# Side-chain requirements of a nanobody designed against a PadR family regulator

The target was a PadR family transcriptional regulator from Actinomycetes: MADDELPTEWLRAVLPLAVLSAVAEEETYGYAVAQRLQTAGLGAVKGGTLYPVLNRLEADGLLTSSWREGVGGPGRKFFAATDAGRDHLQRRAAAWHTFTERAAGLFPSPRSTR

The starting binder was a nanobody: QVQLVESGGGLVQAGGSLRLSCAASGRLSDSDEMGWFRQAPGKEREFVAVVNLRGGRTDYAHSVKGRFTISRDNAKNTVYLQMNSLKPEDTAVYYCAVIVYDDEEDMKRYWGQGTQVTVSS

Co-folded model of the target and the binder:
């Protein structure tokens, strides 16, 4: 049993981008986003954390939502990325890569190799 | 814990109108939604209309769009469903719901007891 959980403050910082990325891949609903994030190794993100992020992204115009009628069920809320959301994701992901490269340049190597 | 009380159902002729109301008690957050679902005899409960508690954004099932209007009393946790141009296929038990986005489930729905709407031809 390995403890590979990431620091929670790191998850909190990246979560809006990770959520936006998952929704931009394919129009989807909150539970499916949570499963996508878990498969990516970001841990279990519960609805009480996830939905405020989704709602904030929507309020910022980066996502839209609509209720869809369900087959065999009463229905559920789906989210889709807007064009602004896709543009925002592209810019912020590039900035994230730059940030992480710069920060990692200050860190000791895991196995100090030269 | 959320408790819901619906009212306003009844019998009405096709083409007529009814207004349903639902009062919620308990604590709700801005990310929660309130709405109406319905269940006709022999069918599963289906979505009718919802309103977001923060921004007031609404969504409607295709079959009722343009005929039904959901609204919210900003001073209370009360929502209304104005149902115009009613059709016999609108006959159902109408349930008020609060949709709470929860840590343990995708979403949790709290239901009222339901109010019967019957539309005669």
């Amino acid at each position: 049993m390995a403890d590979d959980e990431l620091p929670t403050e790191w998850l909190r910082a990246v979560l809006p981008l990770a959520v936006l990325s998952a929704v931009a891949e394919e129009e989807t609903y909150g539970y499916a986003v949570a499963q996508r994030l878990q498969t990516a190794g970001l841990g279990a993100v519960k609805g009480g954390t996830l939905y405020p992020v989704l709602n904030r992204l929507e309020a910022d115009g980066l996502l839209t939502s609509s209720w869809r009628e369900g087959v065999g069920g009463p229905g559920r809320k789906f989210f889709a990325a807007t064009d602004a959301g896709r543009d925002h994701l592209q810019r912020r992901a590039a900035a994230w890569h730059t940030f992480t490269e710069r920060a990692a340049g200050l860190f000791p190597s895991p196995r100090s190799t030269r | 814990q959320v408790q819901l009380v619906e009212s306003g159902g009844g019998l009405v002729q096709a083409g007529g109108s009814l207004r349903l109301s639902c009062a919620a008690s308990g604590r709700l957050s801005d990310s929660d939604e309130m709405g109406w679902f319905r269940q006709a005899p022999g069918k599963e409960r289906e979505f009718v209309a919802v309103v977001n508690l923060r921004g007031g954004r609404t969504d409607y099932a295709h079959s009722v769009k343009g005929r039904f209007t959901i609204s919210r009393d900003n001073a209370k946790n009360t929502v209304y469903l104005q149902m115009n141009s009613l059709k016999p296929e609108d006959t159902a038990v109408y349930y008020c719901a609060v949709i709470v986005y929860d840590d343990e489930e995708d979403m949790k729905r709290y239901w009222g007891q339901g109010t019967q709407v019957t539309v005669s031809s």

The site spanned helical target residues, including Tyr31, Gly47, Tyr51, Asn55 and Glu58, strand residues Ser65 to Trp67, Arg76 and Lys77, and the loop bearing Pro74. All structures and binding effects were computed, and none was tested experimentally.

Each trial mutated the best design so far, termed the template. Mutated residues belong to the binder and their contact partners to the target. Numbering is sequential along each chain and follows no antibody scheme.

## E105D and M107E

In CDR3, Glu105 had no stable contact, while Met107 lay against Trp67 and Arg76. The pair of mutations appeared beneficial to predicted binding and was carried forward. Asp105 grazed Tyr31 and Val45 to Gly47, and Glu107 grazed Tyr51 and Arg76. An acid near Arg76 may have helped, although these faint contacts explained little and several hydrogen bonds elsewhere were lost.

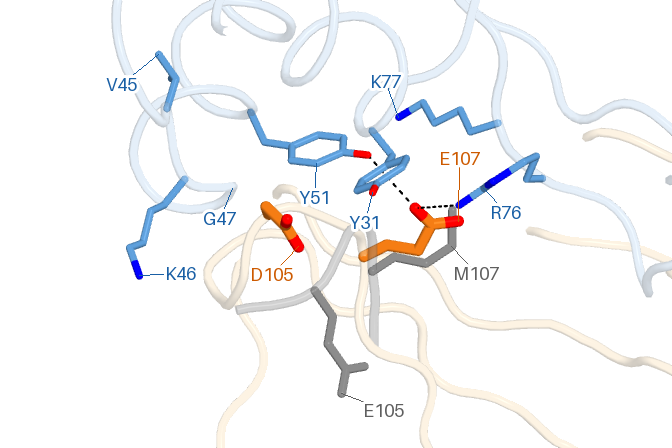
M107E and E105D near target Tyr31, Tyr51 and Arg76, with old side chains gray, new ones orange and target residues blue. Here and below, any dashes link polar atoms that lie close in one sampled model; the discussion ignores those that don't recur across predictions.

## R57K and D106P

Arg57 in CDR2 hydrogen-bonded to Ser65 and sat near the like-charged Lys77; Asp106 rested on Tyr31. With both mutations, the binder was predicted to grip about as well as the template, which was retained. Lys57 kept the hydrogen bond and formed a salt bridge with Glu58, while Pro106 still met Tyr31, so both roles seemed preserved.

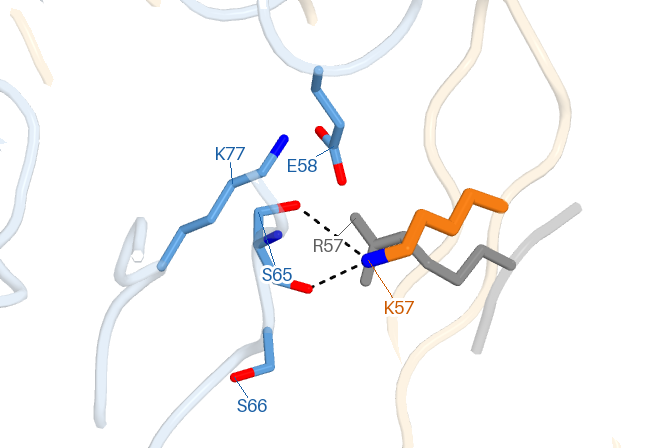
R57K with target Glu58, Ser65 and Lys77.

## Y101L, E104K and D105T

In CDR3, Tyr101 leaned on Tyr51, Glu104 made a main-chain hydrogen bond with Gly47, and Asp105 brushed the same region. Predicted binding was greatly weakened relative to the template. No reliable binding mode emerged, leaving the cause open; losing an aromatic ring and making the loop more positive near Lys46 were both candidates.

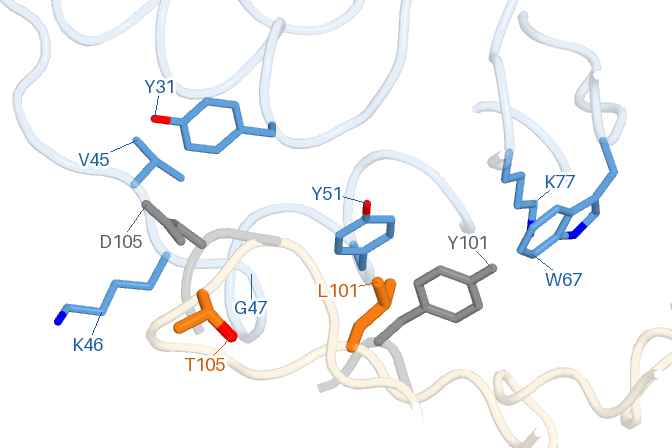
Y101L and D105T, laid onto the template's pose, with target Tyr31, Lys46 and Tyr51.

## E33Q, Y101S and E104D

Glu33 in CDR1 formed a salt bridge with Lys77 and a hydrogen bond with Trp67, while Tyr101 met Tyr51 and Glu104 met Gly47. These mutations appeared highly detrimental to modeled binding. The variant could not be placed with confidence, but removing both the charge facing Lys77 and the ring facing Tyr51 was a plausible cause.

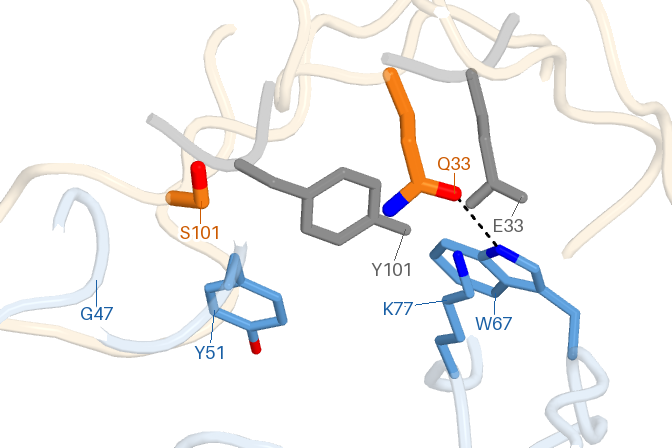
E33Q and Y101S with target Tyr51, Trp67 and Lys77.

## N52Y, E104Q and R109S

Asn52 in CDR2 only skimmed Lys77, and Glu104 bonded to Gly47. Arg109 in CDR3 lay against Trp67 and hydrogen-bonded to the Gly75 backbone, close to the like-charged Arg76. With these mutations, the predicted grip was worse. Tyr52 reached Trp67 and Lys77, but Gln104 lost its backbone bond and Ser109 made no stable contact. The losses apparently outweighed the gain.

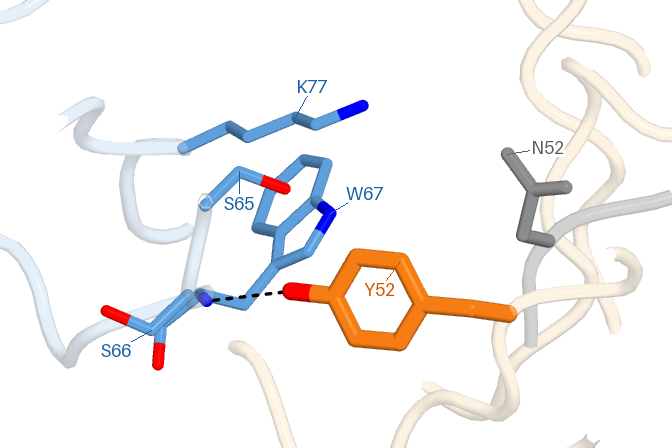
N52Y with target Trp67 and Lys77.

## S31Y, V50Q and R109I

Ser31 in CDR1 grazed Asn55, while Val50 in CDR2 and Arg109 both bordered Trp67. The computed interaction was far weaker than the template's. No dependable pose was available to explain this, although polar glutamine may have suited the indole of Trp67 poorly, or tyrosine may have crowded position 31.

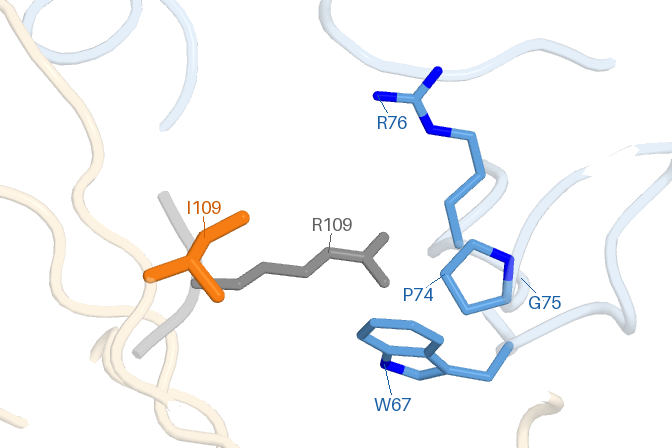
R109I, laid onto the template's pose, with target Trp67, Pro74 and Arg76.

## S31D and Y101P

Ser31 lay at the edge of Asn55, and Tyr101 against Tyr51. Their replacement appeared detrimental to predicted binding. Asp31 hydrogen-bonded to Asn55 and met Tyr51 and Pro52, while Pro101 touched Gly47 and Tyr51. The contacts did not explain the decline, though proline may have constrained CDR3 unfavorably.

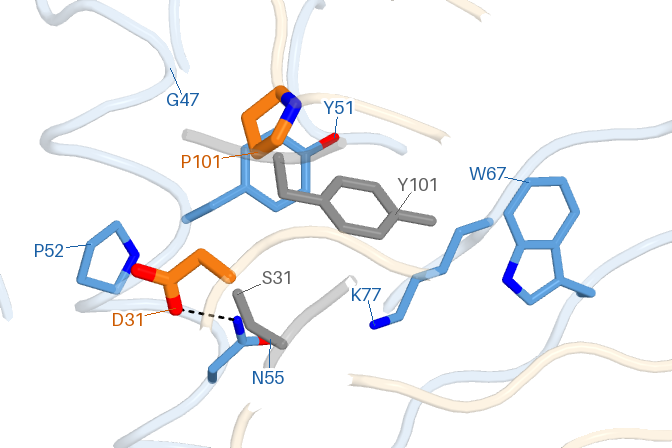
Y101P and S31D with target Tyr51, Pro52 and Asn55.

## D103L, D105I and R109I

Asp103 and Asp105 made only glancing contacts around Gly47, whereas Arg109 engaged Trp67 and Gly75. With these hydrophobic mutations, the expected grip was about the same, and the template stood. Leu103 and Ile105 contributed little contact, but Ile109 settled against Trp67 and Pro74. Its tolerance here suggested that S31Y or V50Q accounted for the earlier loss involving R109I.

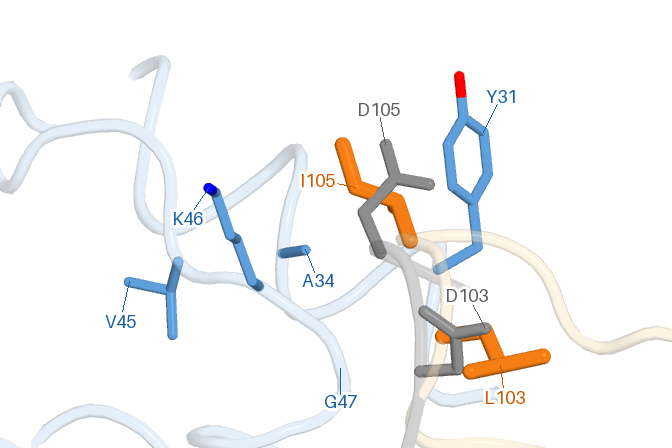
D103L and D105I with target Tyr31, Lys46 and Gly47.

## D59F, Y101H and R109K

Asp59 in CDR2 lay along Ser66 and hydrogen-bonded to the Trp67 backbone; Tyr101 faced Tyr51, and Arg109 faced Trp67 and Gly75. Modeled binding was weakened relative to the template. Lys109 and His101 kept similar partners, whereas Phe59 reached Lys77 but could not make the hydrogen bond. That loss, or the smaller ring at 101, may have been responsible.

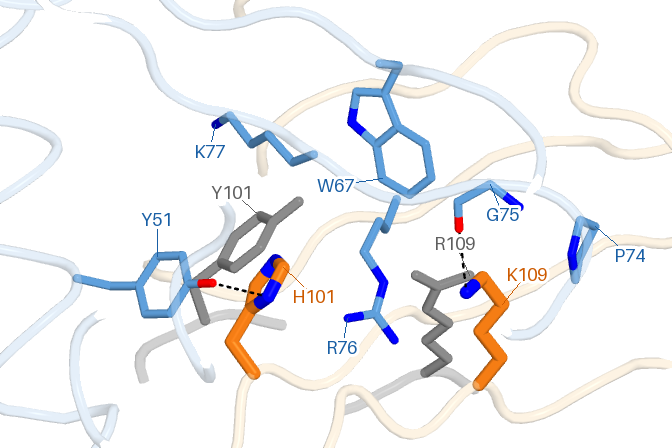
R109K and Y101H with target Tyr51, Trp67 and Gly75.

## R57Y and D103S

Arg57 hydrogen-bonded to Ser65, and Asp103 skimmed Gly47 and Gly48. The mutations appeared inconsequential for predicted binding and were not kept. Tyr57 lay against Trp67 and Lys77, and Ser103 made a main-chain bond with Gly47. These gains may have been offset by contacts lost at binder Glu33, Asp59 and Ala61.

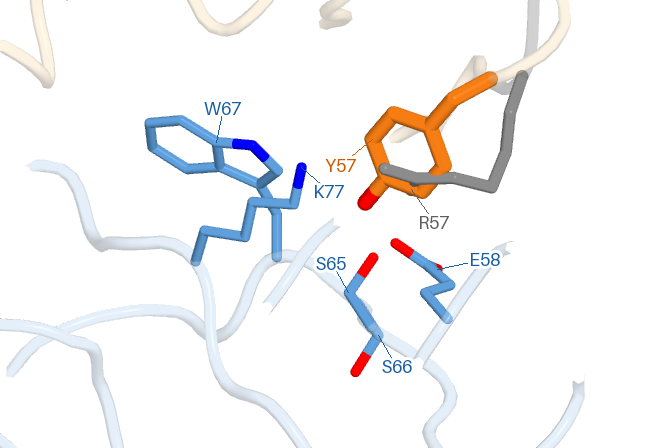
R57Y with target Ser65, Trp67 and Lys77.

## S31N and N52F

Ser31 and Asn52 made only marginal contact with Asn55 and Lys77, respectively. With both mutations, the binder was predicted to grip better, and it became the template. Asn31 hydrogen-bonded to Asn55, while Phe52 covered Trp67 and Lys77. An aromatic ring plausibly suited the indole and the lysine's aliphatic stem. Tyr52 had made similar contacts, and its accompanying mutations may have masked a benefit.

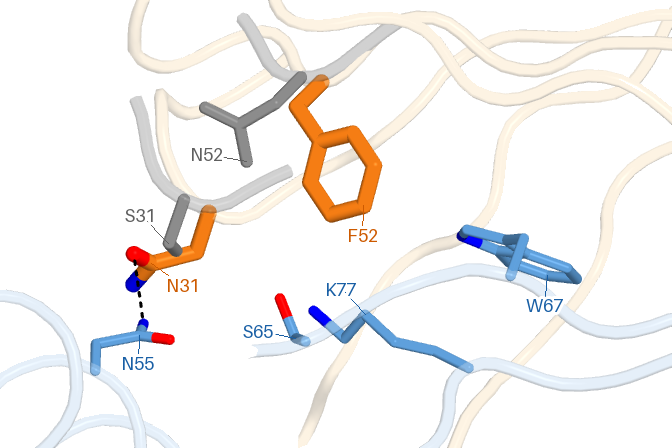
N52F and S31N with target Asn55, Trp67 and Lys77.

## R57S, D105W and D106N

In the new template, Arg57 engaged Glu58 and Ser65, and Asp105 grazed Gly47. Asp106 hydrogen-bonded to Tyr31 and Tyr51 and formed a salt bridge with Arg76. Predicted binding fell far below the template's, and no credible pose was obtained. Removing charged partners of Glu58 and Arg76 while inserting a bulky tryptophan may have been too disruptive in combination.

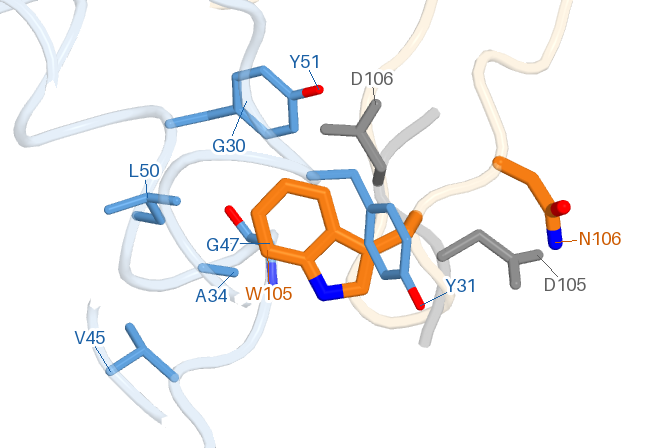
D105W and D106N with target Tyr31, Gly47 and Tyr51.

## D103Y, D106E and R109S

Asp103 hydrogen-bonded to the Gly48 backbone, Asp106 engaged Tyr31, Tyr51 and Arg76, and Arg109 met Trp67 and Gly75. The mutations appeared strongly detrimental to computed binding. Tyr103 bonded to Gly48 through its main chain, but Glu106 retained only its contact with Tyr31, and Ser109 again found no partner. Serine was probably too short to reach Trp67.

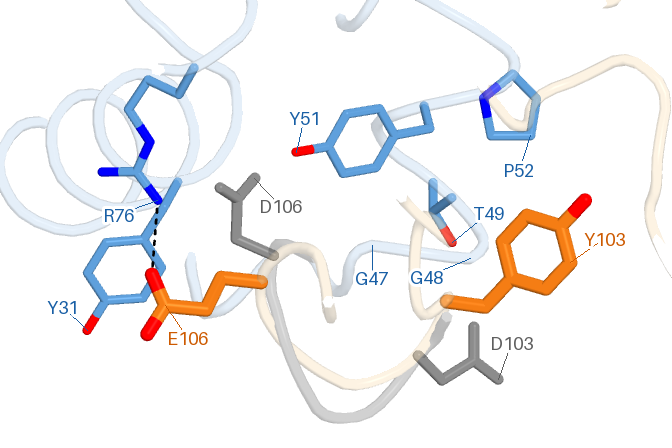
D106E and D103Y with target Tyr31, Gly48, Tyr51 and Arg76.

## E33D, D106P and R109F

Glu33 bonded to Trp67 and Lys77, Asp106 to both tyrosines and Arg76, and Arg109 to Gly75. With these mutations, the predicted grip was about the same, so the template remained. Asp33 kept the Lys77 salt bridge, Pro106 only brushed the tyrosines, and Phe109 lay against Trp67 and Pro74. Better nonpolar contact at 109 may have balanced the losses at 106.

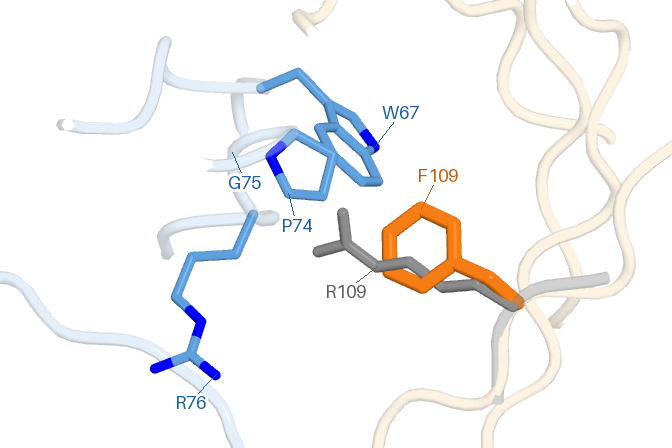
R109F with target Trp67, Pro74 and Arg76.

## R54F, G55N and R57K

In CDR2, Arg54 and Gly55 had no persistent contacts, while Arg57 engaged Glu58 and Ser65. Predicted binding improved relative to the template, and all three mutations were carried forward. Phe54 rested on target Asn55 and Ala59, binder Asn55 grazed Glu58, and Lys57 preserved the salt bridge. The new aromatic contact with the helix was the likeliest contributor, although it was not tested alone.

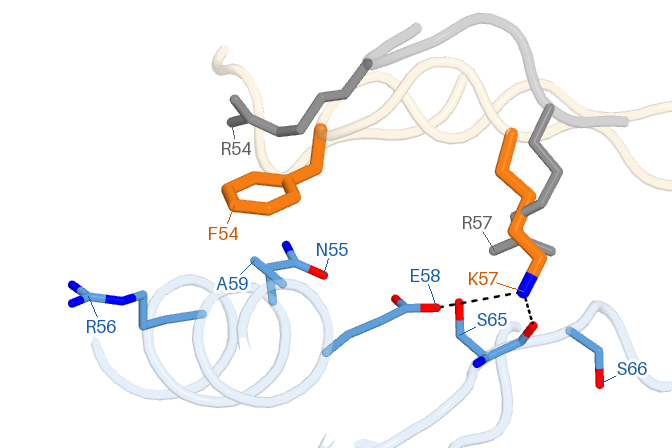
R57K and R54F with target Asn55, Glu58, Ala59 and Ser65.

## N31D and Y101S

Asn31 hydrogen-bonded to target Asn55 and touched Tyr51 and Pro52; Tyr101 covered Gly47 and Tyr51. The mutations appeared detrimental to modeled binding. Asp31 kept the hydrogen bond but left Pro52, Ser101 met only Tyr51, and binder Asp102 lost its main-chain bonds to Gly47 and Gly48. The tyrosine may therefore have helped to position CDR3.

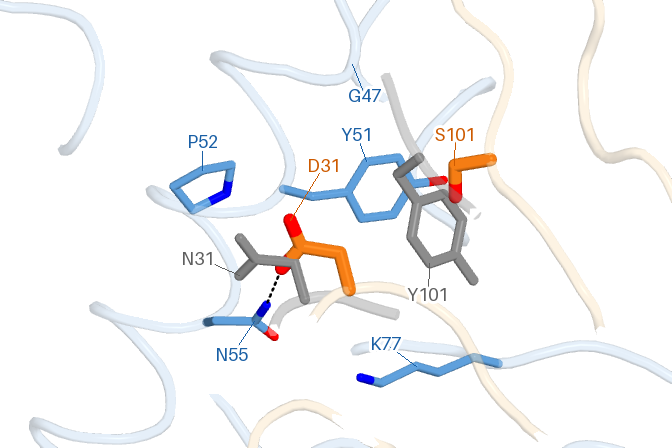
N31D and Y101S with target Gly47, Tyr51, Pro52 and Asn55.

## D102K, D103N and D106M

Asp102 and Asp103 hydrogen-bonded to the backbone at Gly47 and Gly48, and Asp106 now touched only Tyr31. With these mutations, the expected grip was essentially unchanged, and they were not adopted. Lys102 and Asn103 lost those bonds, but Met106 nestled among Gly30, Tyr31, Gly47, Leu50 and Tyr51. Hydrophobic contact seemingly compensated for the polar losses.

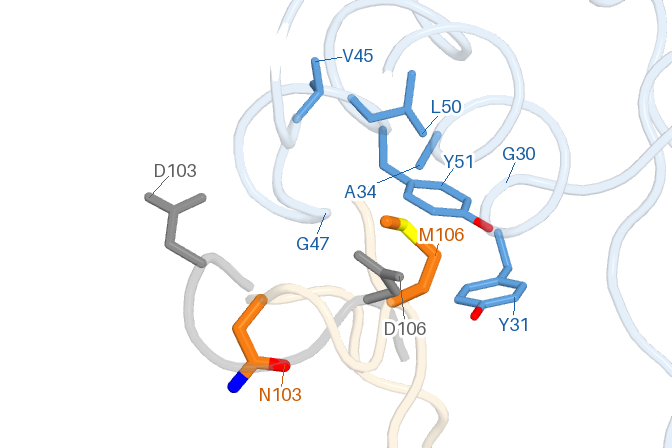
D106M and D103N with target Tyr31, Gly47, Leu50 and Tyr51.

## E33D, I99V and R109F

Glu33 paired with Lys77, Ile99 in CDR3 touched Trp67, and Arg109 bonded to Gly75 beside Arg76. Computed binding was stronger than the template's, and the mutations were kept. Asp33 and Val99 retained their partners, while Phe109 covered Trp67 and Pro74, probably adding nonpolar contact and relieving repulsion from Arg76. Unlike the earlier variant with E33D and R109F, this one kept Asp106, although I99V and the template also differed.

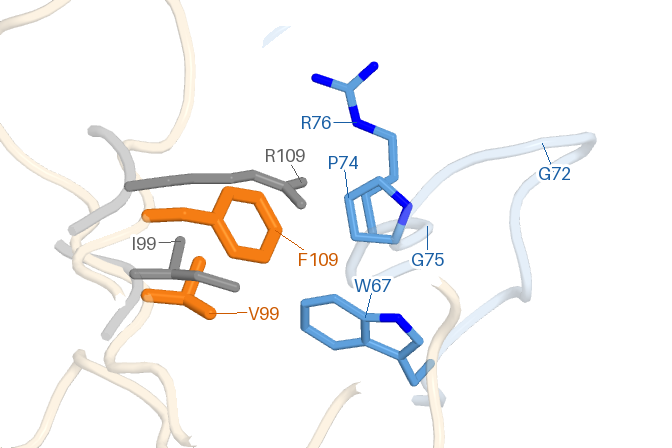
R109F and I99V with target Trp67, Pro74 and Arg76.

## The final design and the preferences of the site

The last variant was the best overall: QVQLVESGGGLVQAGGSLRLSCAASGRLSDNDDMGWFRQAPGKEREFVAVVFLFNGKTDYAHSVKGRFTISRDNAKNTVYLQMNSLKPEDTAVYYCAVVVYDDEDDEKFYWGQGTQVTVSS

It carried S31N, E33D, N52F, R54F, G55N, R57K, I99V, E105D, M107E and R109F. Its interface was modeled with confidence, and it was predicted to bind far better than the starting nanobody.

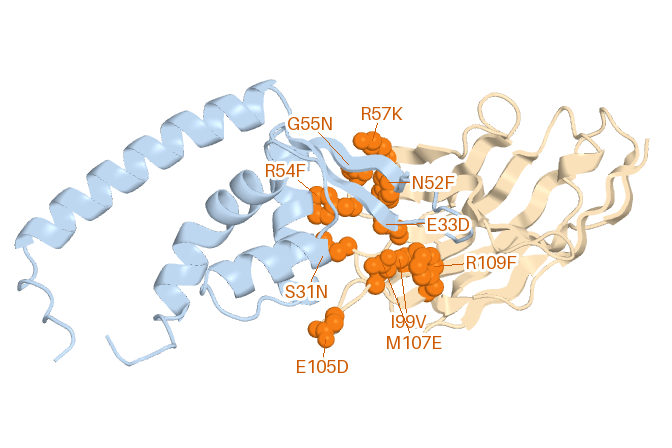
The final complex, with the target pale blue, the binder pale orange and side chains that differ from the start as orange spheres.

Because mutations were always combined, preferences at single positions remained inferences. The predictions favored a nonpolar surround for target Trp67, supplied by binder Phe37, Phe47, Val50, Phe52, Val99 and Phe109. Along the helix, they favored Tyr101 against target Tyr51, and Asn31 and Phe54 against target Asn55.

Charge complementarity was also favored, with an acid at binder position 33 for Lys77, acids at 106 and 107 for Arg76, and a base at 57 for Glu58. Binder Asp59 added a hydrogen bond to the Trp67 backbone. Some latitude remained, since variants with tyrosine at 57, or proline or methionine at 106, matched their templates.

The predictions argued most consistently against replacing Tyr101, which always accompanied weaker binding, as did altering Glu104 or placing serine at 109. On thinner evidence, they also disfavored neutralizing position 33, making position 50 polar, or removing the hydrogen-bonding side chain at 59.